# Side-chain swaps in a nanobody designed against a Lupinus HMA domain-containing protein

Target, an HMA domain-containing protein from Lupinus: MKLKIVIKVAMHCPKCRTKAFQIVASANGVTSVGLEGEEKDKVIVIGDGVDPVKLVNCLRKKVGKSDIITLAEAK

Starting nanobody (VHH), numbered sequentially along the chain: QVQLVESGGGLVQSGDSLRLSCTASGRIDSSYIMGWYRQAPGKRRELVADILYSGFALYADSVKGRFTISRDNTKDTVYLQMNSLKPEDTAVYYCNAFNLRTDEEYWGKGTQVTVSS

The two are predicted to dock like this:
Amino acid sequence: MKLKIVIKVAMHCPKCRTKAFQIVASANGVTSVGLEGEEKDKVIVIGDGVDPVKLVNCLRKKVGKSDIITLAEAK
Amino acid sequence: QVQLVESGGGLVQSGDSLRLSCTASGRIDSSYIMGWYRQAPGKRRELVADILYSGFALYADSVKGRFTISRDNTKDTVYLQMNSLKPEDTAVYYCNAFNLRTDEEYWGKGTQVTVSS
């Protein structure tokens, strides 16, 4: 199933965005990554077979507070 | 130790294209994220685009659809193709290399891009 996942990530460190990008881009099934929001704290993930819980847990462990904002089937 | 050298900046008109290049002296292996940042007068340095060794790229919203980042891993070179340039794109553009294993970070000296209306 192809999913679109929007995750709000607390970016408290100088390279938090870079580390978050590496984590989400390296996750199994991810085909597209974007960065949105006024503070550039919303990571947009599109992929097939992506595990959103595993992804959020990795971001919480290695980057900072992370919460799924939107989870929807992508076309 | 890595040194980054940018080239390709200049003065252009609104709507024009430019291609920036950044060549690394020293080894850029798969541990490095390469990227382009820019800083306009009176503003903070901001991300333009990042690219993984695999070619997976992330773009700032303000440049998405207009700019394309790419890398040639055989030449330790990263490129930024800038299309449909606007006066708001006027800035010094900096090449960045960040090692994910060691947290080492390197910056180029920057190249000026000026877009007149």

All structures and effects on binding described here are computed predictions, which only experiments could confirm.

## Trial 1: I33V

I33, in CDR1 of the binder, rests against target T18 and F21, and I33V shortens it by one methyl group. The variant ranks far better than the starting design and becomes the template, the design on which further swaps are made.

Binder V33 touches only T18, but target R17 gains three binder partners: a hydrogen bond with Y37, packing with L47 and a salt bridge with D50. The smaller side chain may let this face of the nanobody settle more comfortably against the target.

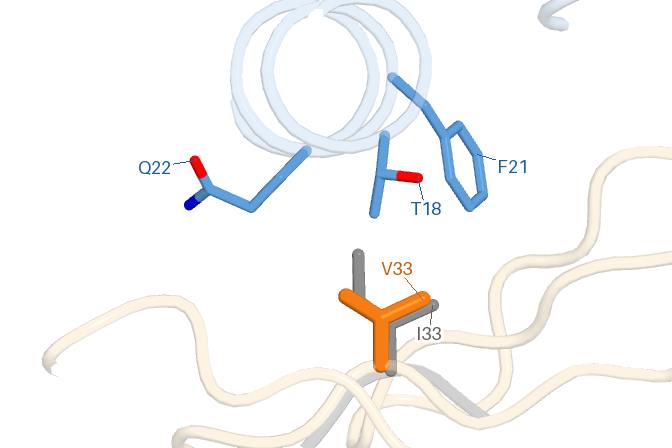
The I33V swap beside target T18, F21 and Q22, with the old side chain in gray, the new one in orange and target residues in blue. These views use one predicted model apiece and draw its polar contacts as dashes; the description keeps to bonds found in a majority of the models.

## Trial 2: I51V

Binder I51, in CDR2, only grazes target F21. With I51V, predicted binding is essentially unchanged, and the template stays as it is.

V51 is just as marginal a contact, which suggests that the deleted methyl group does little for the interface. The salt bridge from binder D50 to target R17 disappears without evident cost.

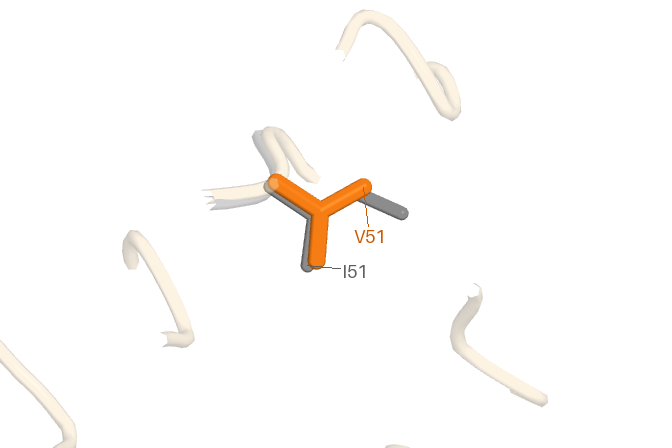
The I51V swap, with no target residue near enough to be drawn.

## Trial 3: L52I

The binder's next CDR2 residue, L52, lies against F21 and Q22 of the target helix. L52I keeps the size but moves the branch closer to the backbone. The predicted effect is negative, so L52 is retained.

I52 adds a contact with target A25, and binder V33 reaches F21, yet all three interactions with target R17 are lost. The altered branching may shift how the binder sits, and the extra packing apparently does not compensate.

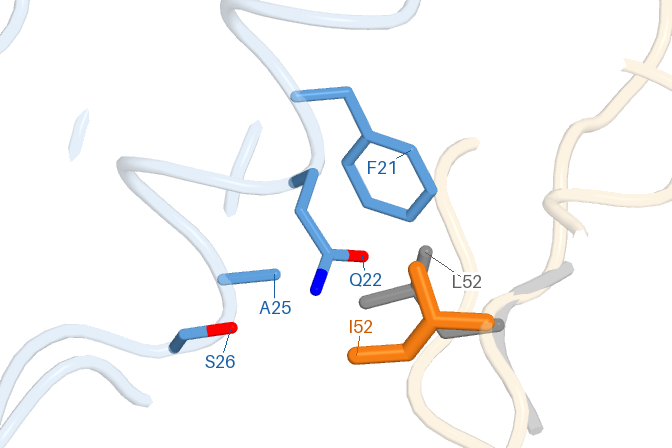
The L52I swap with target F21, Q22, A25 and S26.

## Trial 4: F56I

Binder F56, in CDR2, spans two structural elements of the target, touching helix residues F21 and A25 and strand residues V30, T31, S32 and V33. F56I replaces its ring with a smaller, branched side chain. This swap is predicted to impair binding and is dropped.

I56 keeps the helix contacts but none with the strand, probably because it lacks the ring's reach and flat surface. Elsewhere, binder L100 leaves target K19, while binder D61 forms a salt bridge with target K40.

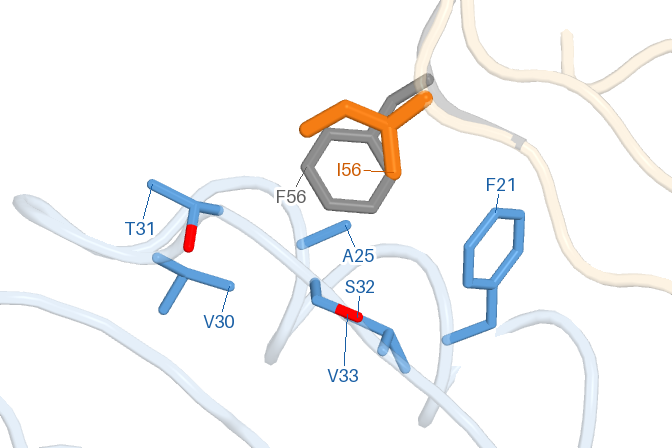
The F56I swap among target F21, A25 and V30 to V33.

## Trial 5: L58V

L58 of the binder's CDR2 sits against target F21 and the strand residues V33, G34 and L35. Shortening it through L58V gives a design that ranks far worse, and the template keeps leucine.

V58 touches the same four residues, but binder Y37, L47 and D50 all lose hold of target R17. Leucine's length and shape may set the spacing between the two proteins here. The same R17 losses cost less in trial 3, so the contacts alone do not explain the size of the drop.

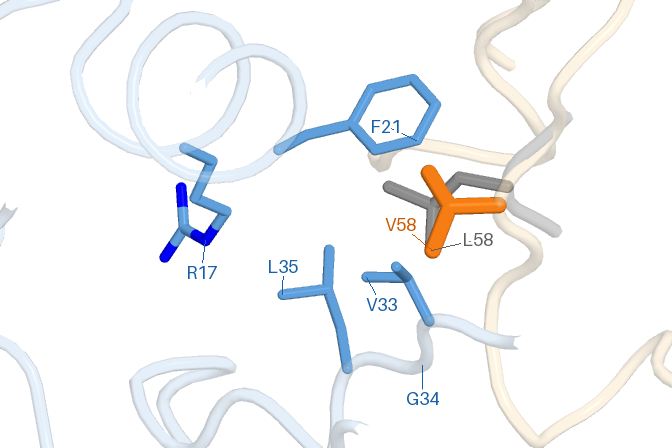
The L58V swap with target R17, F21, V33, G34 and L35.

## Trial 6: I51F

I51F places an aromatic ring at the CDR2 position where the binder's isoleucine makes only slight contact with target F21. Predicted binding is greatly reduced, and the swap is discarded.

The complex cannot be modelled with confidence, so no new contacts can be assigned. Position 51 usually faces into the core of a nanobody. A site that tolerates valine may simply lack room for phenylalanine, which could distort the loop carrying L52, F56 and L58.

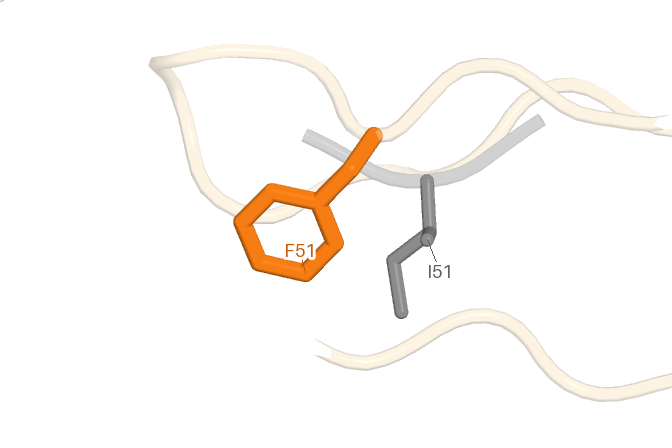
The I51F swap, for which no target residue lies close enough to appear.

## Trial 7: F98W

In CDR3, binder F98 lies against target K15, T18 and K19. F98W enlarges the ring system and adds a polar NH group. The predicted effect is strongly negative, and F98 stays.

No reliable binding arrangement emerges for the variant. Phenylalanine can pack against a threonine methyl group and the hydrocarbon stems of lysines, and tryptophan may be too wide for the space they leave.

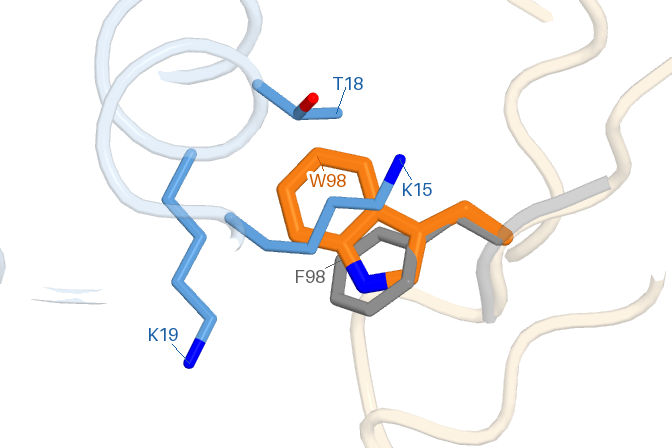
The F98W swap, laid onto the template's pose, with target K15, T18 and K19.

## Trial 8: D50E

Binder D50, in CDR2, forms a salt bridge with target R17 and touches F21. D50E preserves the charge and adds one methylene group. The variant ranks about the same as the template and is not adopted.

E50 gives up R17, hydrogen-bonds to target T18 and packs against both T18 and F21. One polar interaction may substitute for the other, although trial 2 already suggests that this salt bridge contributes little.

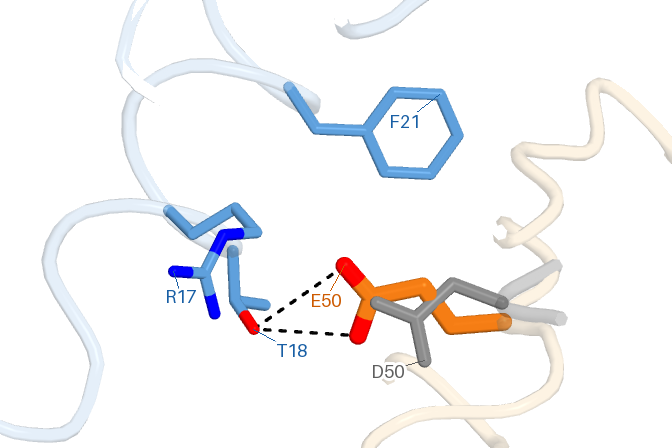
The D50E swap near target R17, T18 and F21.

## Trial 9: L100F

L100, in the binder's CDR3, contacts K19 and Q22 on the target helix. L100F exchanges it for a larger, flat side chain. Predicted binding is improved, and this variant becomes the template.

F100 touches only Q22, but nearby packing grows: binder V33 now meets target F21 and Q22, and binder L52 reaches target A25. The ring may lie well against the glutamine and help seat CDR1 and CDR2 on the helix. The gain comes despite the loss of binder D50's salt bridge to target R17 and binder L58's contact with target V33.

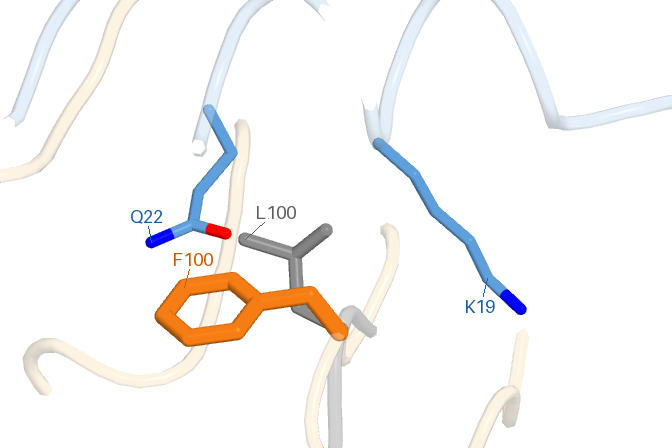
The L100F swap beside target K19 and Q22.

## Trial 10: D103G

Binder D103, in CDR3, pairs with target K19 through a salt bridge. D103G removes the side chain altogether. The swap is predicted to impair binding severely and is not kept.

The prediction yields no dependable pose. Glycine cannot offset the lysine's positive charge, and it may also loosen CDR3. This swap alone cannot separate the two effects.

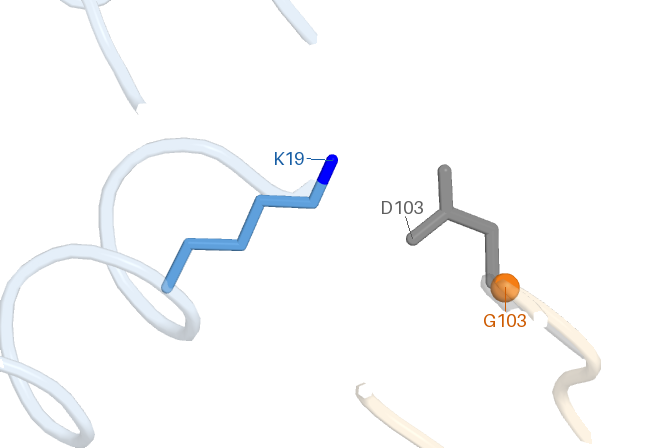
The D103G swap, superimposed on the template's pose, with target K19.

## Trial 11: F56Y

F56Y adds a hydroxyl group to the binder ring that covers target F21, A25 and V30 to V33. The resulting design ranks far worse, so phenylalanine remains.

Y56 hydrogen-bonds to the backbone of target V33 and still touches F21, A25, S32 and V33, but it loses V30 and T31. Binder V33 also parts from target Q22, and binder L52 from target A25. Accommodating the hydroxyl probably displaces the ring. Together with F56I, this suggests that close packing along the strand matters more here than an added hydrogen bond.

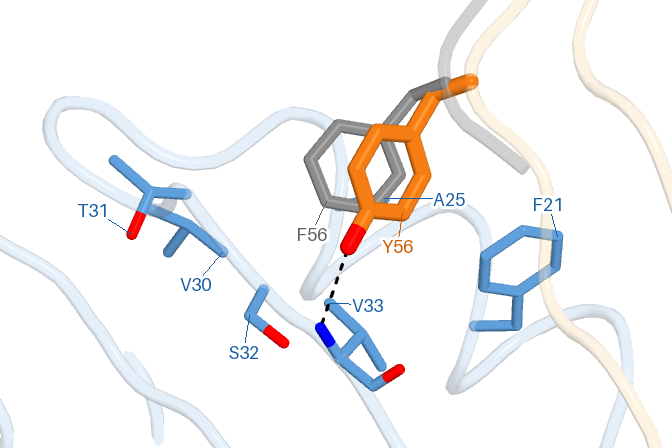
The F56Y swap against target F21, A25, V30, T31, S32 and V33.

## Trial 12: L58Y

In the current template, binder L58 touches target F21, G34 and L35. L58Y introduces a longer aromatic side chain with a polar tip. Its predicted effect is strongly negative, and the template is unchanged.

The variant's placement on the target is too uncertain to give contacts. Tyrosine may be too bulky to lie against the strand at G34. Since the smaller valine also ranks far worse, the site appears to need a close match to leucine's shape.

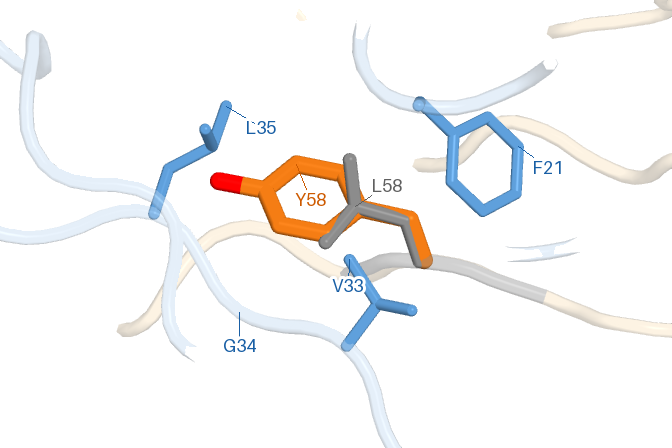
The L58Y swap, placed on the template's pose, with target F21, V33, G34 and L35.

## Trial 13: E105Q

Binder E105, in CDR3, packs against the target loop residue K15 and forms a salt bridge with it. E105Q keeps nearly the same shape without the charge. Predicted binding is reduced, and the swap is set aside.

Q105 preserves the packing but loses the salt bridge. Binder Y37 moves its hydrogen bond from target K15 to T18, and binder D103 gains a backbone hydrogen bond with K15. These neutral interactions apparently cannot replace a negative charge beside the lysine.

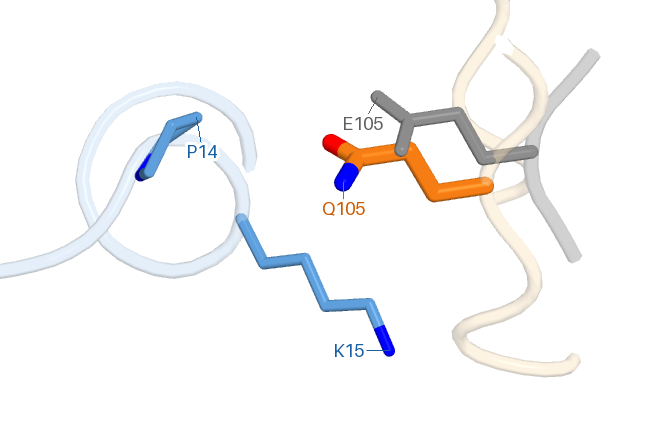
The E105Q swap next to target P14 and K15.

## Trial 14: F100I

Binder F100 rests on target Q22, and F100I returns this CDR3 position to an aliphatic side chain. The variant ranks worse, so F100 is carried forward.

I100 still touches Q22, and binder L58 regains target V33. However, two contacts that arrived with phenylalanine disappear: binder V33 with target Q22, and binder L52 with target A25. Leucine also lacked both, which supports the inference that the ring helps neighbouring residues pack against the helix.

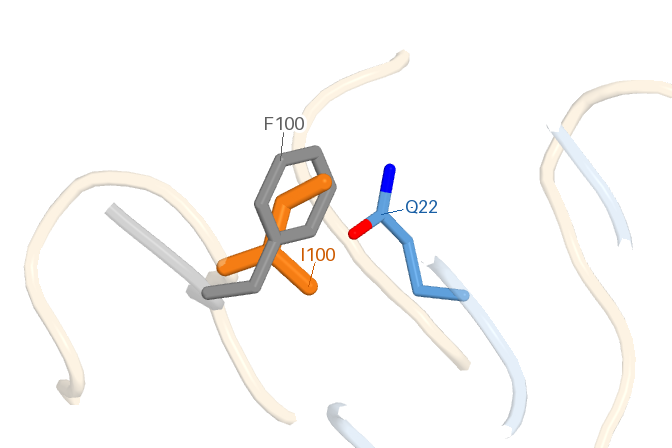
The F100I swap at target Q22.

## Trial 15: E105D

E105D shortens the binder side chain that both packs against target K15 and forms a salt bridge with it, leaving the charge intact. This swap is predicted to improve binding and enters the template.

D105 keeps the salt bridge without the packing. Glutamine did the reverse and ranked worse, so charge seems to be what counts. Aspartate may hold its carboxylate in place with less flexibility, although the contacts do not show why it outranks glutamate.

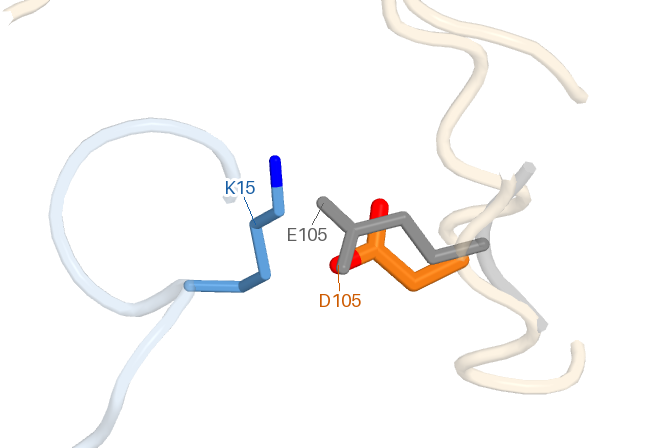
The E105D swap facing target K15.

## Trial 16: D103I

D103I replaces the binder's salt-bridge partner for target K19 with a branched, hydrophobic residue. Predicted binding is sharply reduced, and D103 is retained.

As with glycine, no trustworthy pose is obtained. Because a flexible, minimal residue and a bulky one fare alike, the shared loss of the carboxylate is the simplest explanation, though a change in loop shape remains possible.

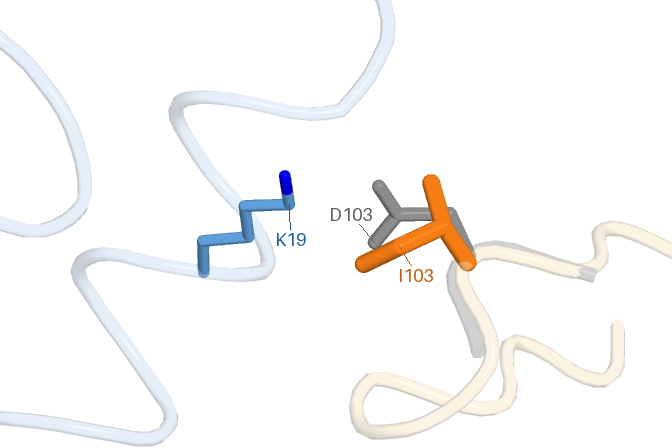
The D103I swap, overlaid on the template's pose, with target K19.

## The final design and what the target favors

The best design comes from trial 15 and carries I33V, L100F and E105D. It ranks far better than the starting nanobody, and its interface is predicted with confidence.

Final sequence: QVQLVESGGGLVQSGDSLRLSCTASGRIDSSYVMGWYRQAPGKRRELVADILYSGFALYADSVKGRFTISRDNTKDTVYLQMNSLKPEDTAVYYCNAFNFRTDEDYWGKGTQVTVSS

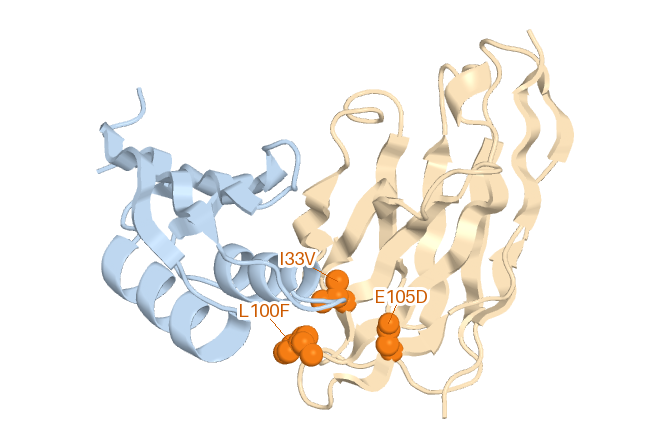
The whole final complex, with the target in pale blue, the binder in pale orange and the side chains that differ from the start as orange spheres.

The predictions favor a closely fitted hydrophobic patch around target F21. Binder F56 bridges the helix and the V30–V33 strand, L58 covers F21, G34 and L35, and L52 lies over F21, Q22 and A25. Along the helix, the preferred binder residues are valine rather than isoleucine at 33, and phenylalanine at both 98 and 100.

At the target's lysines, the predictions favor negative charge, with binder D103 opposite K19 and D105 opposite K15. Binder N96 also hydrogen-bonds to K15, and framework D61 pairs with target K40, but neither position was varied. Binder positions 50 and 51 tolerate the conservative swaps D50E and I51V.

The changes to avoid in the binder, according to the predictions, are removing either CDR3 charge at 103 or 105, adding bulk at 51, 58 or 98, and adding a hydroxyl at 56. Side chains that branch next to the backbone also rank worse at 52, 56, 58 and 100, so hydrophobic character alone does not appear to be enough at these positions.